# Reviewing a helical minibinder against a DUF1476 domain-containing protein

Target, a DUF1476 domain-containing protein from Alphaproteobacteria: MSDIFRQKEAAEEAKAAQDDTRRFRQHVAMMRHFGRMIDEECGRPTTDLAEKLADIAVMHGLKGDVMAQLRPVIDASQVSIAEPRLHELLGQARREAGL

Starting binder, 79 residues: MSEEIREEIEEMVERIEKLKKMIVVEIIEFIRISPGLSPEEREEMLEEVLELVNRMPRAIKELEKKIAEKLEEGEEENQ

In silico complex, binder last:
Amino acid sequence: MSDIFRQKEAAEEAKAAQDDTRRFRQHVAMMRHFGRMIDEECGRPTTDLAEKLADIAVMHGLKGDVMAQLRPVIDASQVSIAEPRLHELLGQARREAGL
Amino acid sequence: MSEEIREEIEEMVERIEKLKKMIVVEIIEFIRISPGLSPEEREEMLEEVLELVNRMPRAIKELEKKIAEKLEEGEEENQ
């Protein structure tokens, strides 16, 4: 009985670690997609924000309010996209990344 | 050294440790599952894995640089 519970706990921990790694890849992809979409809408090279936002996902991870986390970088890039549209693009990027 | 500076350093150290572990896990998972993927799925996963492998060392170096800067900041406060 106790050995069965220990084996189940170990399997659940291994799956959680695999899920965390997959989510990390998805978060990096989401940031690349989001940055690409912003670059495209602004008529910029599609690698400018795509690379910067992907680097943020790697360096810091994505937490809580993603838009608030990204706002300083977006503002520094002098993006002229309305807030509701930015949220739409983030939602599209999330879906493209499989989130 | 102020408690705020200590907490920032600890968070960055924890992030570095997590990134090092994730690099290893990403490579092992790719080796384990890629033979069972379709060619299209394998190519997509390889691109994602390579992107992470290329970005993670740079992110670790940048975090190490920020830690060094924060350590110097903490020493100045003690003087």

The site was a largely helical face of the target, with nonpolar Phe24, Val28, Val58 and Met59 set among charged Asp20, Arg25, Arg32 and Asp55. The binder met it with two helices, the first contributing positions 15 to 29 and the second positions 48 to 66. All structures and all judgments of binding here were computed, not measured. Each step changed the baseline, meaning the best design so far.

## Step 1: Leu52Ala and Arg55Tyr

With Leu52Ala and Arg55Tyr in place, predicted binding was far weaker than for the baseline, and no reliable complex emerged. Binder Leu52 had rested on target Phe24, Arg25 and Val28, while Arg55 had formed salt bridges with target Glu51 and Asp55. Alanine probably left a gap, and tyrosine lacked the charge for those bridges.

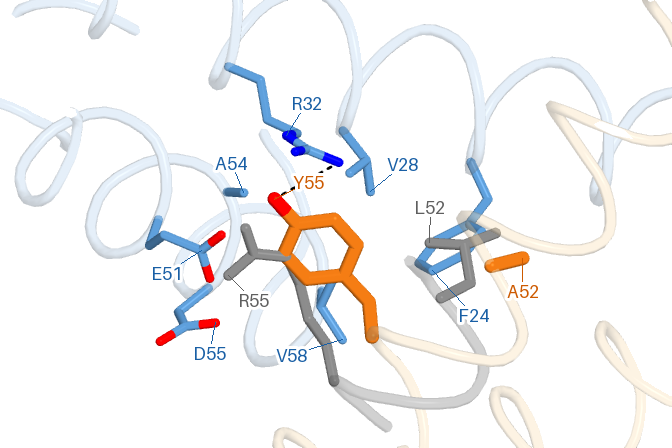
Leu52Ala and Arg55Tyr near target Phe24, Val28 and Asp55, with old side chains gray, new ones orange and target residues blue. These views use one predicted model apiece and draw its polar contacts as dashes; the text goes by what most predictions agree on, which may be fewer bonds.

## Step 2: Arg15Glu and Val25Ile

The binder bearing Arg15Glu and Val25Ile was predicted to stick far worse, and its placement was uncertain. Its Arg15 had hydrogen-bonded to the backbone of target Ala57, Val58 and Met59. Carbonyls near a helix end suit a positive hydrogen-bond donor, so glutamate was a likelier culprit than the modest enlargement of Val25 beside target Thr21.

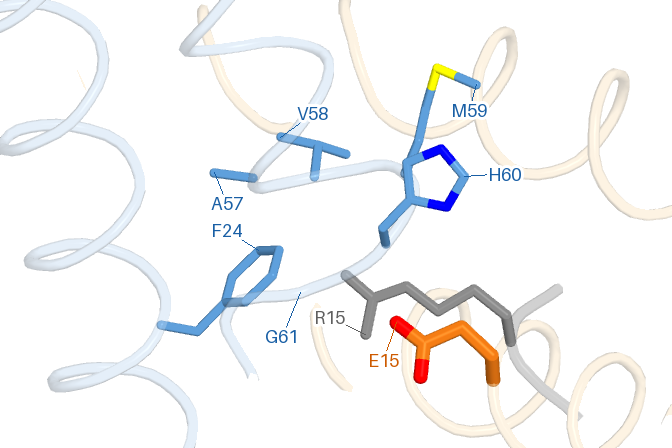
Arg15Glu beside target Ala57, Val58 and Met59.

## Step 3: Leu52Asn and Lys66Arg

With Leu52Asn and Lys66Arg, the modelled grip was worse. Binder Asn52 kept target Phe24 but lost Arg25 and Val28, suggesting that a polar amide filled this patch poorly. Arg66 only grazed target Met59 and His60, whereas lysine had lain against Met59.

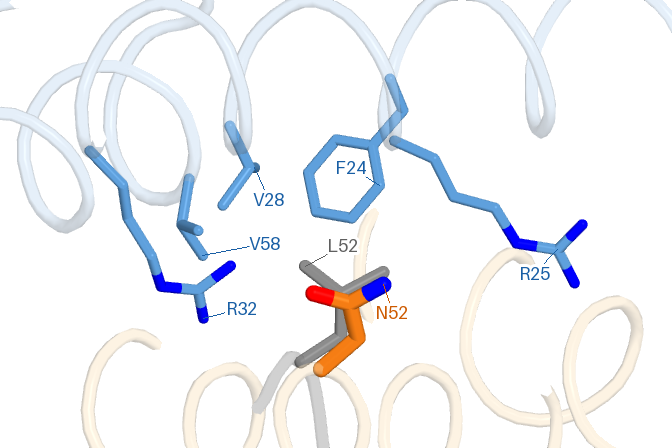
Leu52Asn beside target Phe24, Arg25 and Val28.

## Step 4: Leu52Phe and Met56Asn

For Leu52Phe with Met56Asn, the computed verdict was much weaker binding, without a dependable pose. Both original binder residues had touched target Phe24. The rigid ring may have fitted badly where leucine sat, or asparagine may have removed useful nonpolar cover.

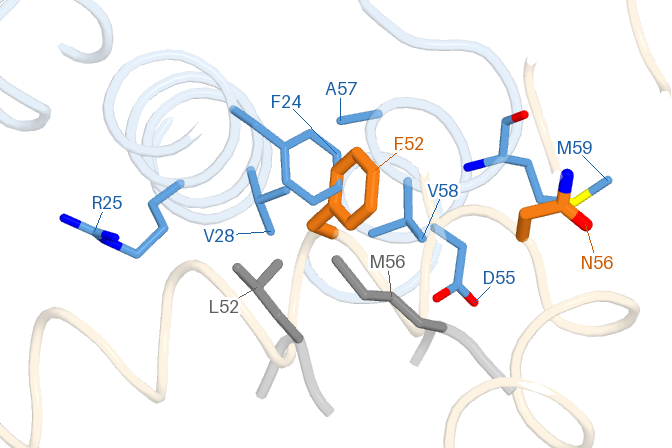
Leu52Phe and Met56Asn overlaid on the earlier pose, near target Phe24 and Val28.

## Step 5: Glu51Pro and Leu63Phe

With Glu51Pro and Leu63Phe in place, predicted binding fell sharply and the complex was unresolved. Binder Glu51 had paired with target Arg32, and Leu63 had touched target Met59. Proline removed the charge and could have distorted the second helix, while phenylalanine may have crowded Met59.

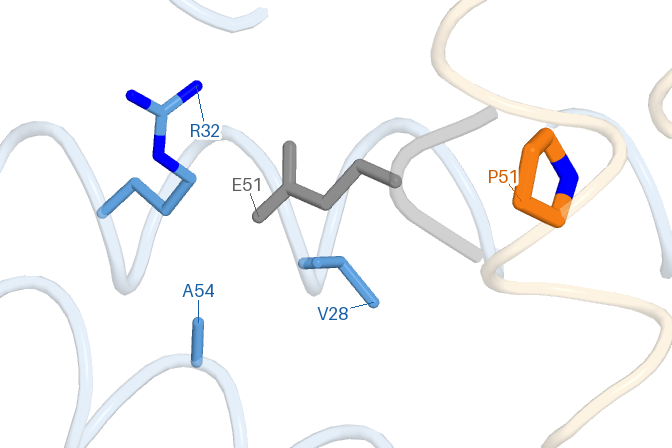
Glu51Pro overlaid on the earlier pose, near target Arg32.

## Step 6: Glu26Trp and Arg55Gln

The binder bearing Glu26Trp and Arg55Gln was expected to stick far worse and had no convincing placement. The swaps removed salt bridges from both helices: Glu26 to target Arg25, and Arg55 to target Glu51 and Asp55. Tryptophan also added considerable bulk.

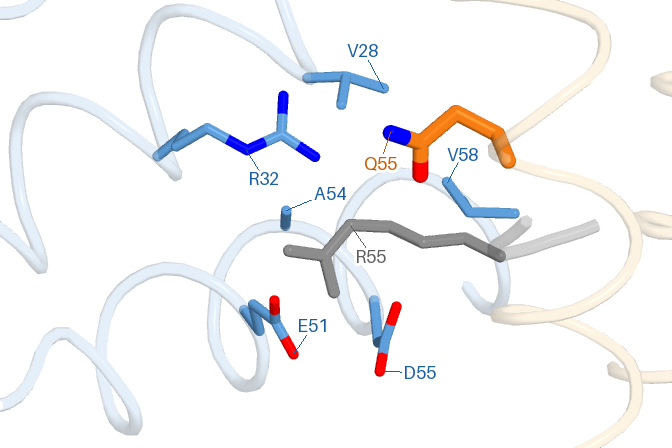
Arg55Gln near target Glu51, Asp55 and Val58.

## Step 7: Glu26Lys and Arg55Asn

With Glu26Lys and Arg55Asn, the predicted grip was much poorer, again without a trustworthy pose. Binder Lys26 would have put a positive charge near target Arg25, and short Asn55 may have missed the contacts arginine made with target Ala54 and Val58.

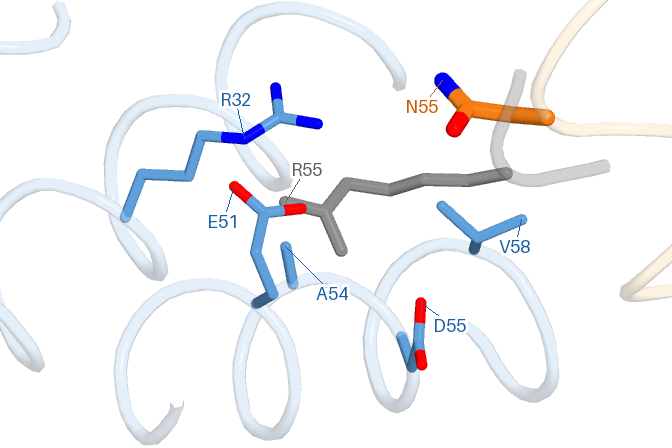
Arg55Asn near target Ala54, Asp55 and Val58.

## Step 8: Arg15Leu and Arg55Gln

Arg15Leu with Arg55Gln was computed to weaken binding greatly, leaving the pose undefined. Leucine's side chain could not donate hydrogen bonds to the target backbone at positions 57 to 59, and glutamine gave up the nearby salt bridges. Either loss could have mattered.

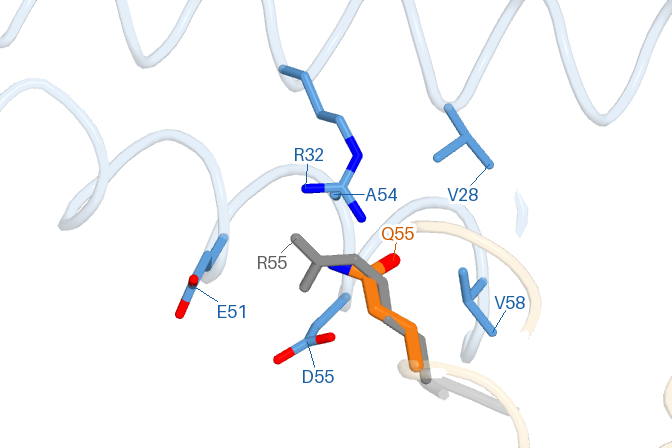
Arg55Gln with target Arg32, Glu51 and Asp55.

## Step 9: Glu26Asn and Lys66Met

With Glu26Asn and Lys66Met in place, predicted binding was about the same, and the baseline stood. Binder Asn26 hydrogen-bonded to target Arg25, whose salt bridge passed to binder Glu29. Met66 touched target Met59 as lysine had, and binder Leu19 reached target Phe24. The charge at position 26 appeared replaceable.

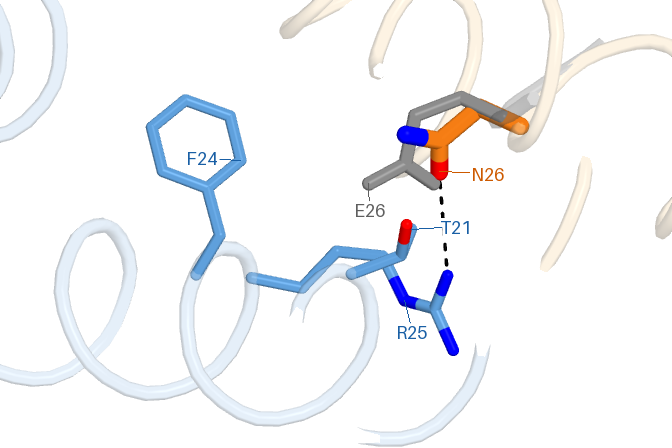
Glu26Asn beside target Thr21 and Arg25.

## Step 10: Met22His and Val25Glu

The binder bearing Met22His and Val25Glu was predicted to stick better and became the baseline. His22 retained methionine's contact with target Phe24 and added Asp20. Glu25 hydrogen-bonded to target Thr21, which valine had merely touched, and binder Leu19 gained Phe24. These additions apparently outweighed Glu25's proximity to the like-charged Asp20.

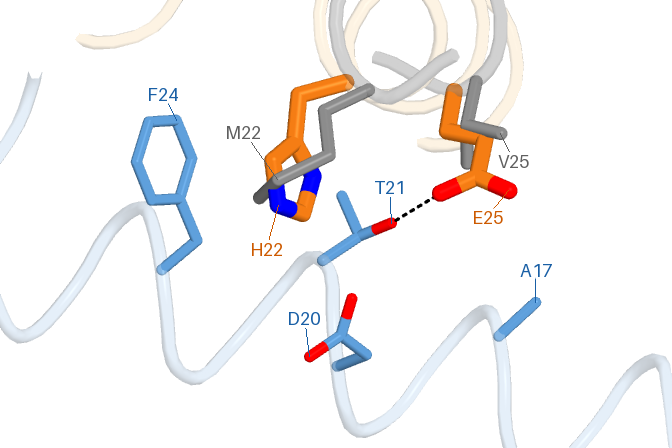
Met22His and Val25Glu beside target Asp20, Thr21 and Phe24.

## Step 11: Glu26Thr and Glu41Ala

With Glu26Thr and Glu41Ala, the modelled grip improved, and both swaps were carried forward. Binder Thr26 lay against target Arg25, giving up the salt bridge and its contact with Thr21. Binder His22 now touched Thr21 and took over the hydrogen bond from Glu25. Position 41, in the second helix, made no lasting target contact either way, so the contacts only partly explained the gain.

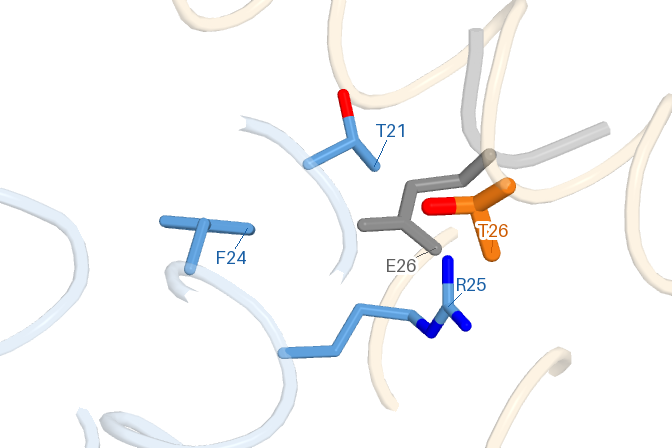
Glu26Thr beside target Thr21 and Arg25.

## Step 12: Arg15Ala and His22Glu

For Arg15Ala with His22Glu, the computed result was far weaker binding and no credible complex. Alanine removed the side chain that bonded to the target backbone. Glutamate replaced a ring nestled among target Asp20, Thr21 and Phe24, and may have been repelled by Asp20.

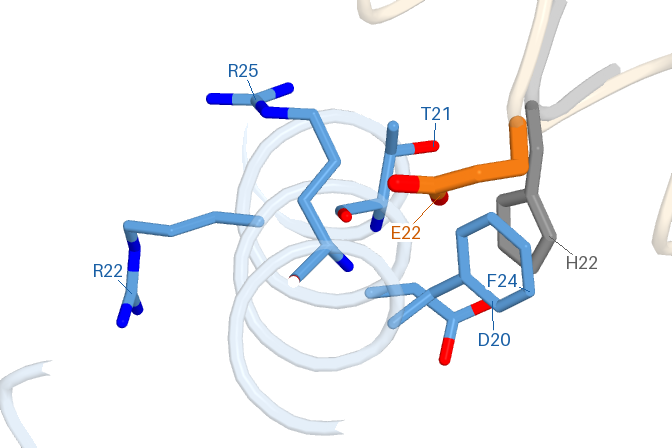
His22Glu overlaid on the earlier pose, near target Asp20, Thr21 and Phe24.

## Step 13: Met12Leu and Arg15Asn

With Met12Leu and Arg15Asn in place, predicted binding was far weaker. Neither residue at binder position 12 engaged the target steadily. Asn15 lost the backbone hydrogen bonds and only brushed target Met59, suggesting it was too short. Binder Arg55 and Leu63 also lost packing, although binder Glu51 regained its bridge to target Arg32.

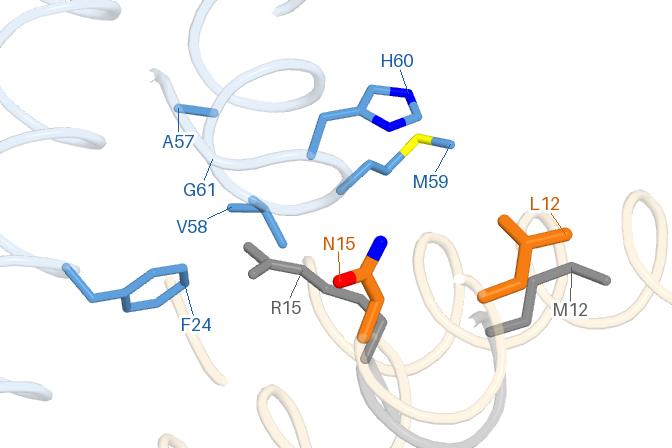
Met12Leu and Arg15Asn, shown with target Ala57, Val58 and Met59.

## Step 14: Glu51Lys and Glu62Asp

The binder bearing Glu51Lys and Glu62Asp was expected to stick much worse. In this baseline its Glu51 sat near the target's own Glu51, but lysine formed no stable contact there, perhaps because target Arg32 was also close. The shorter Asp62 nearly lost target Met59, and binder Arg55 left target Ala54.

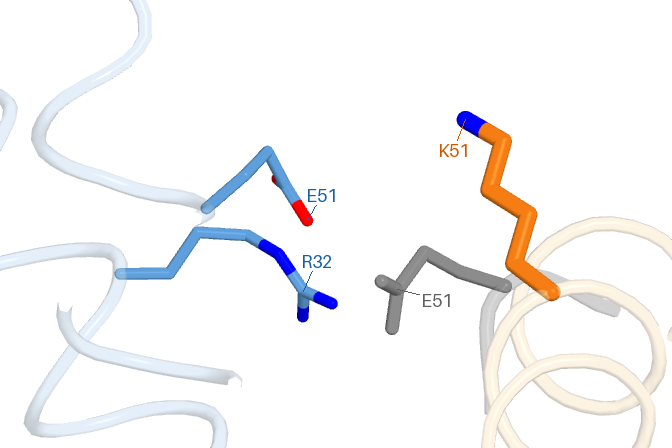
Binder Glu51Lys near target Arg32 and Glu51.

## Step 15: Arg15Tyr and Glu29Trp

With Arg15Tyr and Glu29Trp, the predicted grip was far worse and the pose uncertain. Tyrosine's single hydroxyl probably could not reproduce arginine's bonds to the target backbone. Binder Glu29 had only skimmed target Arg25, though tryptophan's bulk could have caused trouble of its own.

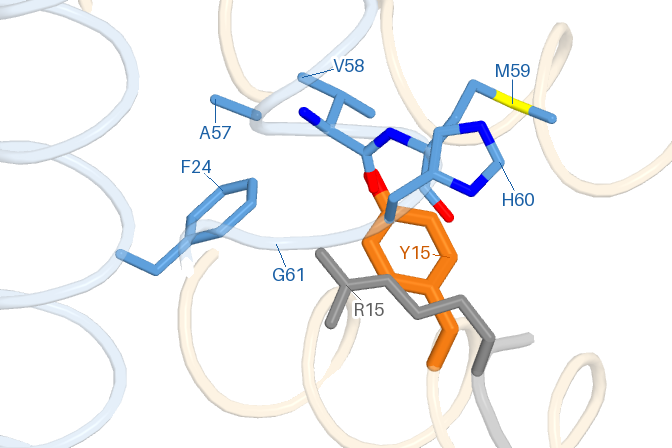
Arg15Tyr overlaid on the earlier pose, near target Ala57, Val58 and Met59.

## Step 16: Glu29Arg and Leu52Val

Glu29Arg with Leu52Val was computed to reduce binding greatly, with no reliable placement. Binder Arg29 would have faced target Arg22 and Arg25, inviting repulsion. Valine, shorter than leucine and less suited to helices, may have failed to reach target Arg25 and Val28.

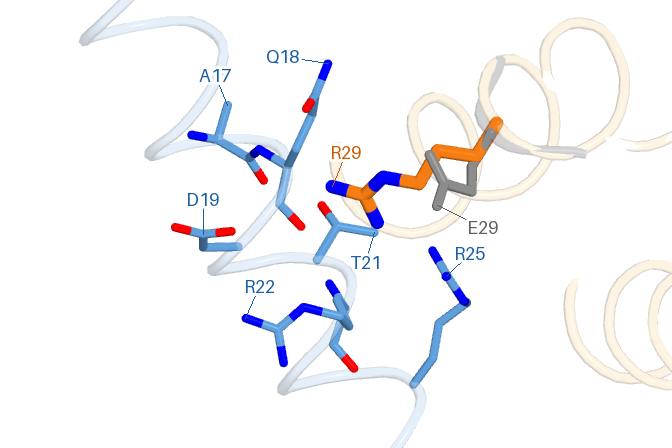
Glu29Arg overlaid on the earlier pose, near target Arg22 and Arg25.

## Step 17: Arg15His and His22Met

With Arg15His and His22Met in place, predicted binding was much weaker. Binder His15 still bonded to the backbone of target Val58 and Met59, but lost the Ala57 bond and the packing against Met59. Met22 kept histidine's neighbors without its hydrogen bond to target Thr21. Salt bridges from binder Glu48 and Glu51 to target Arg25 and Arg32 evidently did not compensate.

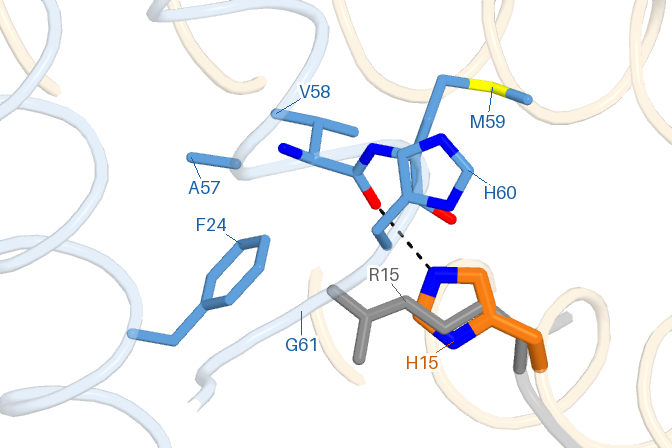
Arg15His beside target Ala57, Val58 and Met59.

## Step 18: Glu29Gln and Leu63Glu

The binder bearing Glu29Gln and Leu63Glu was predicted to stick far worse and found no dependable pose. Glutamine altered only a marginal contact with target Arg25. Replacing binder Leu63 with a charged residue against nonpolar target Met59 seemed the likelier cause.

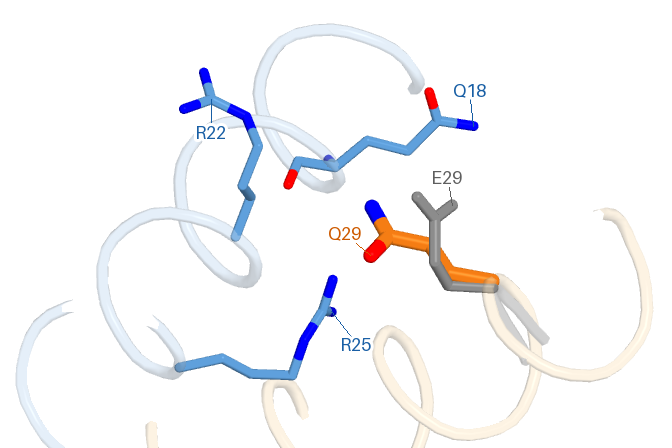
Glu29Gln overlaid on the earlier pose, near target Gln18, Arg22 and Arg25.

## Step 19: Glu25Asn and Arg55His

With Glu25Asn and Arg55His, the modelled grip improved, and both swaps were kept. Neutral Asn25 added a hydrogen bond to target Thr21. His55 gave up arginine's salt bridges but hydrogen-bonded to target Asp55, stayed against Val58 and avoided the like-charge encounter with target Arg32. Binder Glu51 bridged to that arginine, Glu48 bridged to target Arg25, and Arg15 regained target His60. Charge relief alone seemed insufficient, since neutral tyrosine, glutamine and asparagine at position 55 had fared badly, albeit with other partner swaps.

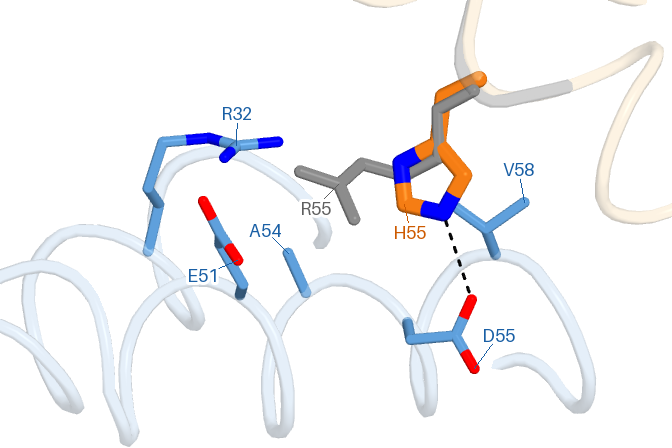
Arg55His beside target Arg32, Asp55 and Val58.

## The resulting design

Step 19 gave the best design overall: MSEEIREEIEEMVERIEKLKKHIVNTIIEFIRISPGLSPEAREEMLEEVLELVNHMPRAIKELEKKIAEKLEEGEEENQ

It carried Met22His, Val25Asn, Glu26Thr, Glu41Ala and Arg55His. Its predicted binding was far better than the starting binder's, with a confidently modelled interface.

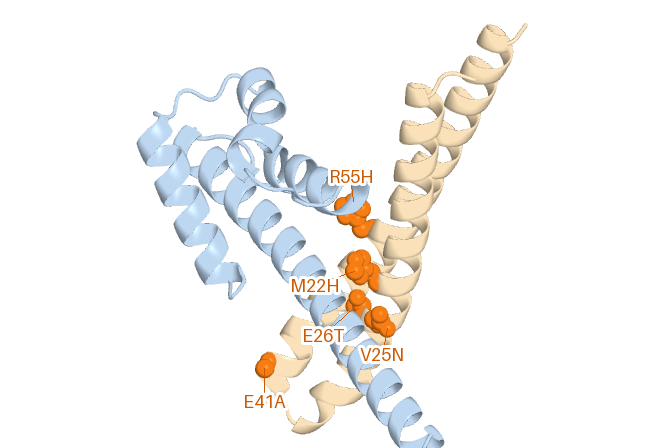
The whole final complex, with the target pale blue, the binder pale orange and side chains that differ from the start as orange spheres.

## What this target wants

Because swaps came in pairs, preferences at single positions remained inferences. The predictions most consistently favored a long, positive donor, arginine, at binder position 15, facing the backbone of target Ala57 to Met59. They also favored leucine at 52 against target Arg25 and Val28. Every variant that replaced either residue fared worse.

The favored design covered target Phe24 with binder Leu19, His22 and Met56, and target Met59 with Ala59, Glu62 and Leu63. Around these contacts it used compact polar side chains: His22 and Asn25 for target Thr21, Thr26 against target Arg25, and His55 for target Asp55. Binder Glu29, Glu48 and Glu51 paired with target Arg22, Arg25 and Arg32, respectively.

The predictions argued against positive charge at binder positions 26, 29 and 51, acids at 15, 22 and 63, shortening Glu62, proline in the second helix, and large aromatics at the interface positions where they were tried.